Q: The target is the tRNA threonylcarbamoyladenosine biosynthesis protein TsaE from Bacteroidota.

Target sequence: MSQHIIPIPRLEALPQVAASFATLVEERGIIAFWGGMGFGKTTFIKALARHWEVLDEVTSPTFSLINEYHTANGQRVYHMDFYRIESLDEAFDLGLEDYFNDPNARVLMEWPSVVEPLLPQDRLDVTLAVDDDGLRTISFTL

Starting nanobody, numbered sequentially along its chain: DVQLQASGGGSVQAGGSLRLSCVASQNIFRKVLSGWYRQVPGSQRERVALIHDDITAYAGSVEGRFTISRDNAKNSIYLQMNNLKPEDSAVYYCRAHLGGIYWGQGTQVTVSS

Computed backbone of the complex, before any changes:
Amino acid sequence: MSQHIIPIPRLEALPQVAASFATLVEERGIIAFWGGMGFGKTTFIKALARHWEVLDEVTSPTFSLINEYHTANGQRVYHMDFYRIESLDEAFDLGLEDYFNDPNARVLMEWPSVVEPLLPQDRLDVTLAVDDDGLRTISFTL
Amino acid sequence: DVQLQASGGGSVQAGGSLRLSCVASQNIFRKVLSGWYRQVPGSQRERVALIHDDITAYAGSVEGRFTISRDNAKNSIYLQMNNLKPEDSAVYYCRAHLGGIYWGQGTQVTVSS
């Protein structure tokens, strides 16, 4: 077990942060992002998608719930945002198992708390935090 | 277990410079979050500078004056402290986060007016 923390000192550091993160987690296909409003979840996901050479415009899927992107080498990236989901019944109706079981895809989830009982056990949980001095960090355990 | 040994503290006049060193017993600094914290008596330790890979972060009070760096061949990180002020006086600790938190022994920095 190894806990990792990567600082995000400024927006210009995001390409390097995304590259370092991607190298460390390269085999993890399902990633849940935890953290409060404005902590930078979508901004980091955009940088990570750029690192993976996603061809699509990456936008917050708050209203669409799930966006599907494609990388230059043909992999799929599902970008999910459960902020507006109010119950497990709503989450169940999304059929999330089909996304989690796609072997040629990565899944990136924002606001996973309401759907947590439906999340696979082998997921990577990534926490975005802002410390007392305003420094953003991402942390996770491999 | 990993052991960290900090050194390089001392006394200087305001405006002066010091360089702190932290040597690890193992080659750990390449891919772990590490850095420097400082503490004055009666206060909590405060973050001064962090490094992970090539990414650096600084406390606002030291940005522009302090530079953290890493030398993997020497299993070391450094803190170059320039334009020192009396408020920089503290015990400085290095820290590494490798499956747990490891602290070095402190090194005293004293900046005179």

A: All structures and outcomes here are computed predictions, untested by experiment.

Q: What does Lys31Tyr do in the nanobody's CDR1?

A: Lys31 has no contacts to cite, because the starting design cannot be placed reliably on the target. The mutant scores above it and becomes the parent. Tyr31 rests against Leu24 in a target helix, where a broad ring probably makes a better partner than a flexible, charged chain.

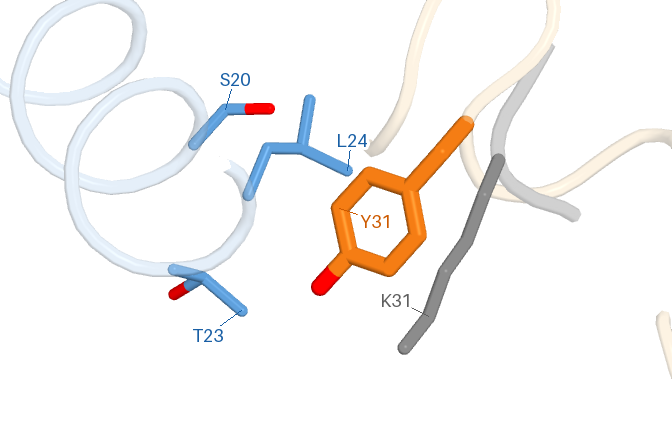
Lys31Tyr near target Ser20, Thr23 and Leu24, with the old side chain gray, the new one orange and target residues blue. Dashes in these pictures mark polar contacts in a single prediction; some don't hold up in repeat predictions, and the text doesn't count them.

Q: In CDR3, His97 hydrogen-bonds to target Gln3 and lies against Ile5. What about His97Arg?

A: The mutant scores far below the parent and has no dependable binding mode. A long, charged arginine may be unable to reproduce the compact ring's fit against this strand. His97 stays.

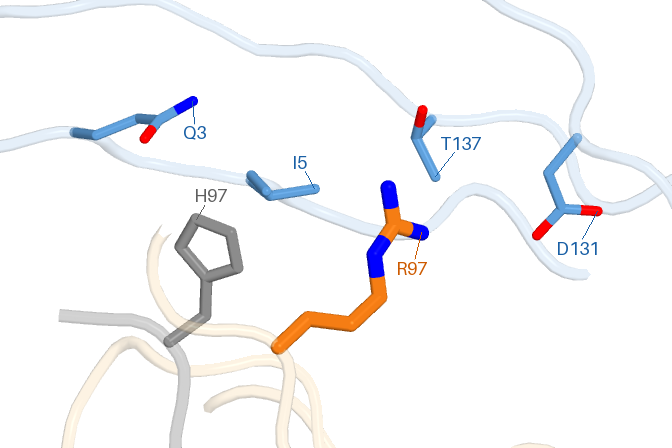
His97Arg with target Gln3, Ile5, Asp131 and Thr137.

Q: His52 in CDR2 hydrogen-bonds to target Ser20 and the Ile5 backbone, and touches Ile6 and Pro7. How does His52Phe fare?

A: It is predicted to improve binding and is carried forward. Phe52 gives up both hydrogen bonds but contacts Ile5, Ile6, Pro7 and Leu24, while the binder's Asp53 picks up the bond to Ser20. This largely hydrophobic patch between strand and helix seems to prefer a nonpolar ring.

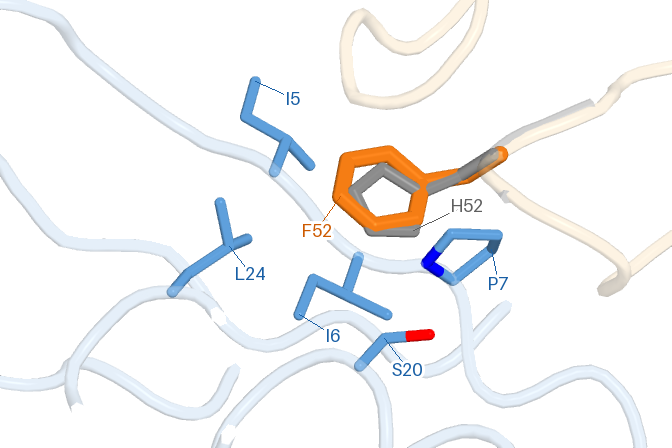
His52Phe with target Ile5, Ile6, Pro7, Ser20 and Leu24.

Q: Thr56 in CDR2 makes a backbone hydrogen bond to target Arg10. What happens with Thr56Asp?

A: Predicted affinity is about the same, so Thr56 remains. Asp56 keeps the backbone bond and adds a salt bridge to Arg10. The new charge pair may only repay the cost of stripping water from its partners.

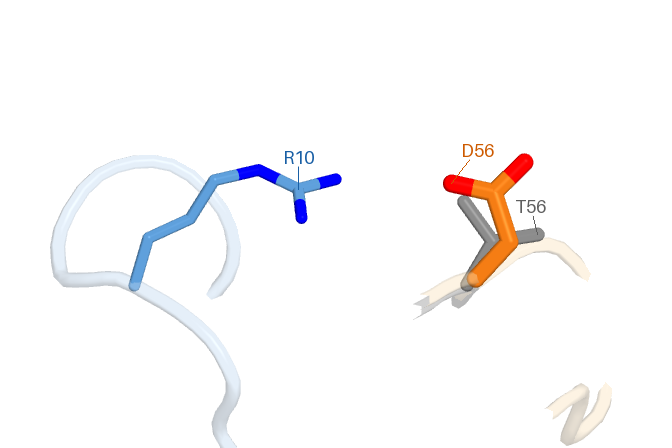
Thr56Asp beside target Arg10.

Q: And Leu33Ser + Thr56Val? Leu33 in CDR1 sits against target Ile5 and Pro7, and Thr56 has its bond to Arg10.

A: The modelled interface deteriorates sharply, leaving no trustworthy pose, and the pair is dropped. Small, polar serine would cover the two hydrophobic residues poorly, whereas valine could still make a backbone bond. That makes Leu33Ser the likelier cause, though the effects are not separated.

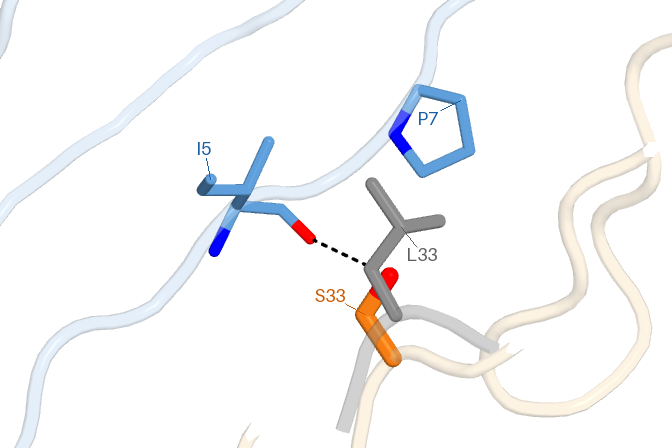
Leu33Ser with target Ile5 and Pro7.

Q: Phe52 touches target Ile5, Ile6, Pro7 and Leu24, and Ala57 in CDR2 touches Pro9. What comes of Phe52Leu + Ala57Gly?

A: This mutant is expected to be a much weaker binder, and its placement is uncertain. Leucine lacks the ring's flat face, and glycine removes a methyl group while loosening the backbone. Either could be responsible, and neither is kept.

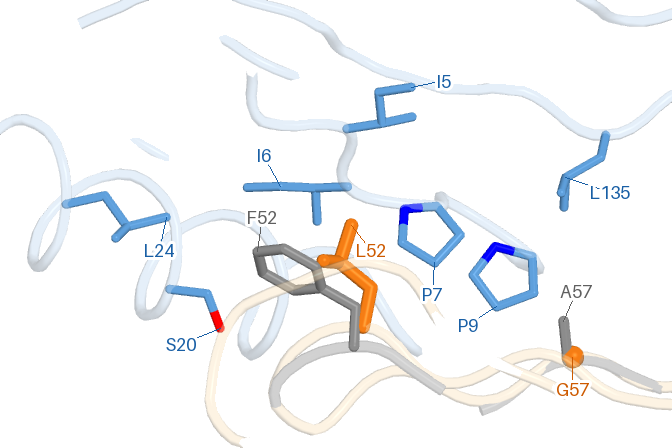
Phe52Leu + Ala57Gly laid onto the parent's pose, with target Ile5, Ile6, Pro7, Pro9, Ser20, Leu24 and Leu135.

Q: Also in CDR2, Asp54 grazes target Gln16, while Ile55 nestles against Pro9, Gln16 and Val17. What about Asp54Ser + Ile55Gly?

A: The pair scores far below the parent and is discarded. No convincing pose emerges. Ile55 spans a target loop and helix, so removing its side chain plausibly costs more than altering the marginal Asp54.

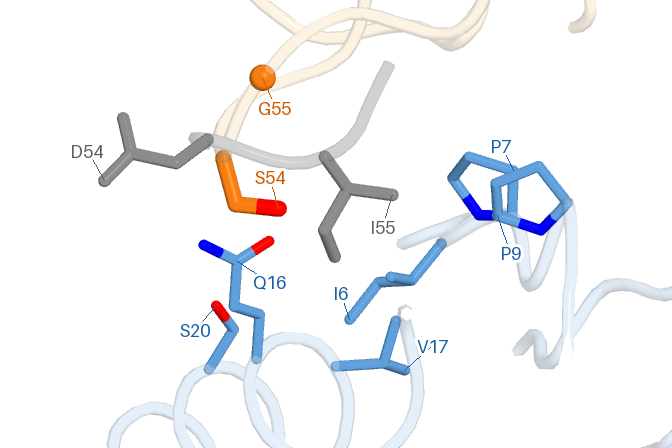
Asp54Ser + Ile55Gly with target Ile6, Pro7, Pro9, Gln16, Val17 and Ser20.

Q: What does Leu33Pro alone do at the contact with target Ile5 and Pro7?

A: It is predicted to impair binding severely, with no reliable docking arrangement, so Leu33 stays. Proline is nonpolar, but it has less reach than leucine and constrains the backbone. Hydrophobicity alone appears insufficient here.

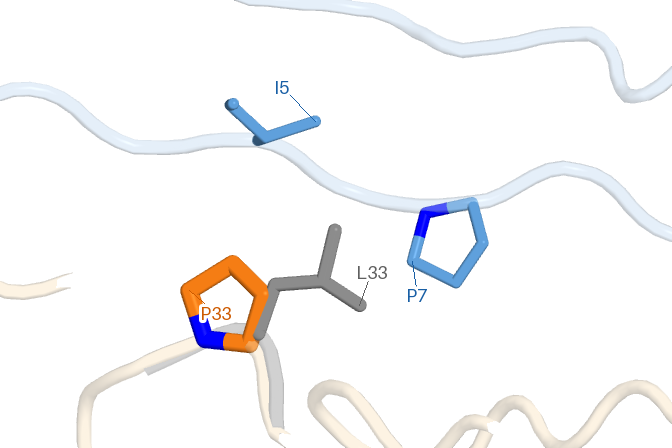
Leu33Pro laid onto the parent's pose, with target Ile5 and Pro7.

Q: How about Asp54Ser + Gly99Ser? Asp54 only brushes target Gln16, and Gly99 in CDR3 has no consistent contact.

A: Predicted affinity is higher, and this becomes the parent. Ser54 still just brushes Gln16 and Ser99 lightly touches Gln3, so the contacts neither explain the gain nor show which mutation supplies it. Since Ser54 is tolerated here, Ile55Gly looks more likely to have caused the earlier loss.

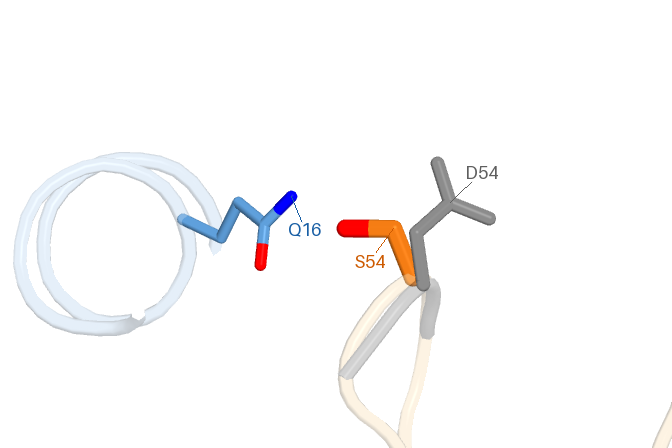
Asp54Ser beside target Gln16.

Q: In this parent, Tyr31 leans on target Leu24 and has a backbone hydrogen bond to His4. What does Tyr31Arg do?

A: The modelled interface deteriorates greatly, and Tyr31 is retained. Arg31 still reaches Leu24, but the His4 bond disappears, as does the contact of the binder's Phe52 with target Ile5. Like the original lysine, a flexible cation seems a poor substitute for the ring.

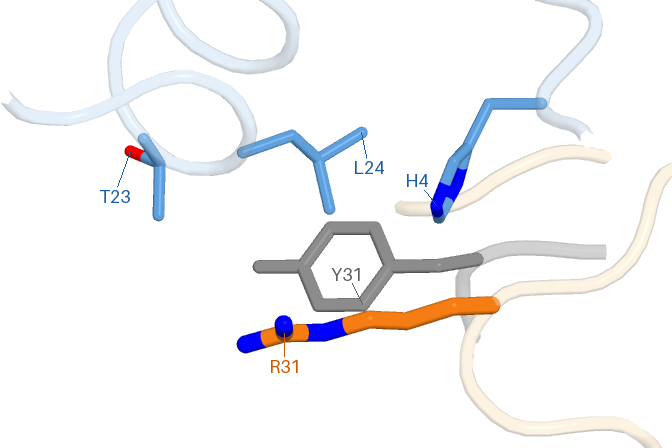
Tyr31Arg with target His4, Thr23 and Leu24.

Q: Ser99 makes only glancing contact with target Gln3. Does Ser99Glu change anything?

A: It scores level with the parent, which keeps Ser99. Glu99 hardly touches Gln3 either, suggesting that this position is too peripheral for the added charge to matter.

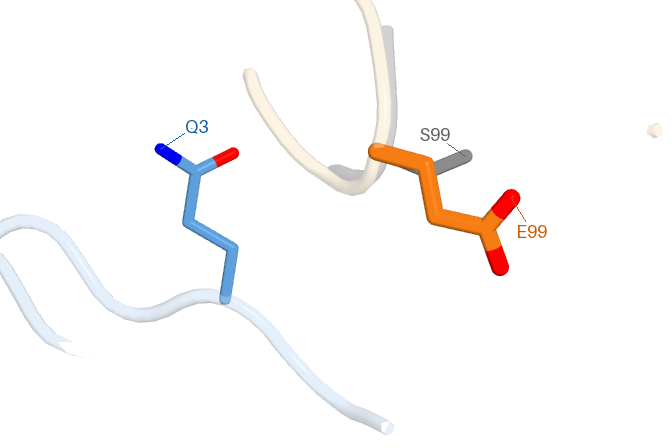
Ser99Glu beside target Gln3.

Q: Leu33 contacts target Ile5 and Pro7, and His97 also rests on Ile5. How does Leu33Glu + His97Trp fare?

A: Predicted affinity is far lower, the pose is no longer well defined, and both are set aside. Glutamate would put a charge against hydrophobic residues, while tryptophan may crowd the strand. Both positions have already proved sensitive to single mutations, so either could account for this.

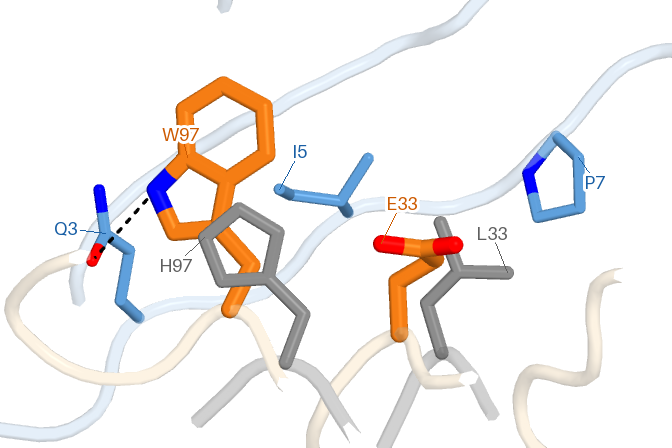
Leu33Glu + His97Trp with target Gln3, Ile5 and Pro7.

Q: What about Tyr31Leu + Ser54Leu, where Tyr31 engages target His4 and Leu24, and Ser54 skims Gln16?

A: The mutant is expected to be a weaker binder and is not kept. Leu31 holds on to Leu24 without the His4 bond, and Leu54 still only skims Gln16. The binder's Phe52 also loses Leu24, and its Asp53 no longer packs against Ser20. This fits a preference for a ring at position 31, although Leu54 may contribute.

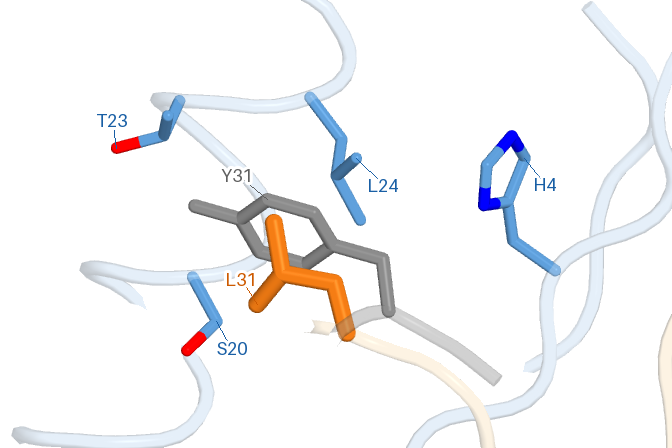
Tyr31Leu with target His4, Ser20, Thr23 and Leu24.

Q: What does Thr56Asn do to the backbone hydrogen bond with target Arg10?

A: The modelled interface is essentially unchanged, and Thr56 stays. Asn56 makes the same bond. With threonine, aspartate and asparagine performing alike, the backbone appears to matter more here than the side chain.

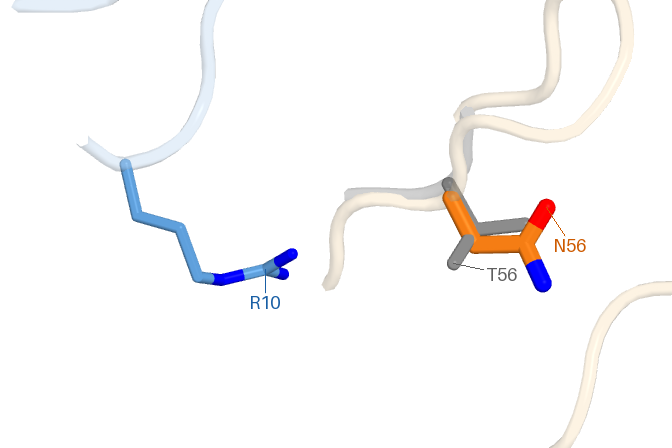
Thr56Asn beside target Arg10.

Q: Ser54 lightly touches target Gln16, and Ala57 lies against Pro9. What happens with Ser54Val + Ala57Asp?

A: The pair is predicted to improve binding and becomes the parent. Val54 packs against Gln16, while Asp57 keeps Pro9 and forms a salt bridge with Arg10. The binder's Leu50 gains target Pro7 and Leu135, though Tyr31 loses its His4 bond, Leu33 loses Ile5 and Phe52 loses Leu24. Closer packing, the charge pair or this resettling could each help. Neither mutation is tested alone, and a bridge to Arg10 brought no gain from position 56.

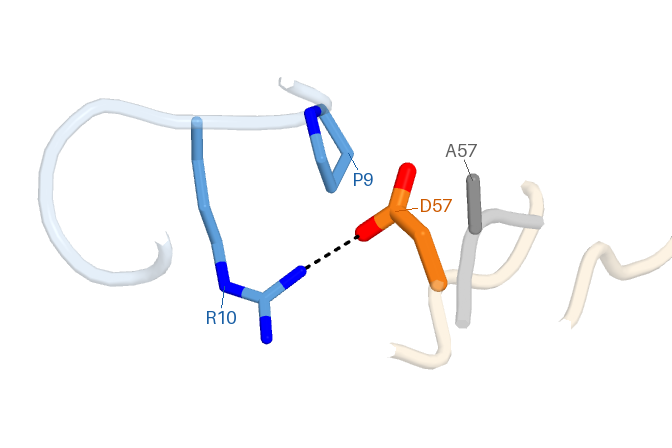
Ala57Asp with target Pro9 and Arg10.

Q: Asp53 in CDR2 hydrogen-bonds to target Ser20. What about Asp53Gln?

A: It scores far below the parent, so Asp53 remains. Gln53 still bonds to Ser20, but the binder's Tyr31 loses Leu24 and Phe52 loses Ile5. The longer, neutral side chain may preserve its own bond at the expense of nearby packing.

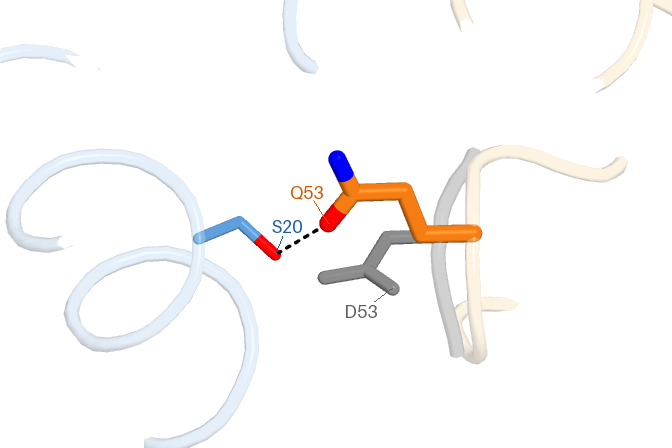
Asp53Gln beside target Ser20.

Q: Which design comes out best overall?

A: The one carrying Lys31Tyr + His52Phe + Asp54Val + Ala57Asp + Gly99Ser. It scores far above the start, and its interface is predicted with confidence.

Final sequence: DVQLQASGGGSVQAGGSLRLSCVASQNIFRYVLSGWYRQVPGSQRERVALIFDVITDYAGSVEGRFTISRDNAKNSIYLQMNNLKPEDSAVYYCRAHLSGIYWGQGTQVTVSS

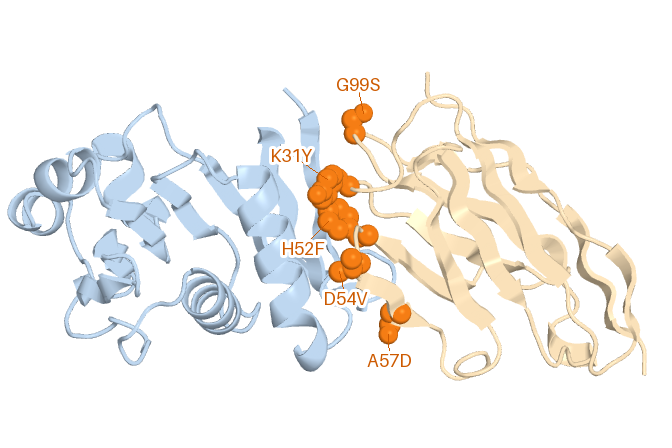
The final complex, with the target pale blue, the binder pale orange and side chains that differ from the start as orange spheres.

Q: What does this target want from a binder?

A: The predictions favor well-fitted, mostly nonpolar cover of the target's Ile5 to Pro7 strand and the neighboring helix. On the binder, that means aromatic rings at 31, against Leu24, and at 52, against Ile5, Ile6 and Pro7. It also means leucine at 33 on Pro7, histidine at 97 on Ile5 and, probably, a bulky aliphatic residue at 55 against Pro9, Gln16 and Val17.

Among polar contacts, they favor a short aspartate at 53 for target Ser20. Position 56 bonds to Arg10 through the backbone and tolerates several side chains, while peripheral 99 accepts serine or glutamate. Val54 and Asp57 are favored as a pair. In the final model, the binder's framework Tyr37 and Arg47 also bond to target Asp133, and Arg47 and Leu50 contact Leu135, but these positions were never varied.

The predictions argue against long cations at 31 or 97, proline at 33 and glutamine at 53. Less directly, they discourage polar residues at 33 and trimming the side chains at 52, 55 or 57. Throughout, they tend to reward a snug fit more than an extra hydrogen bond or salt bridge.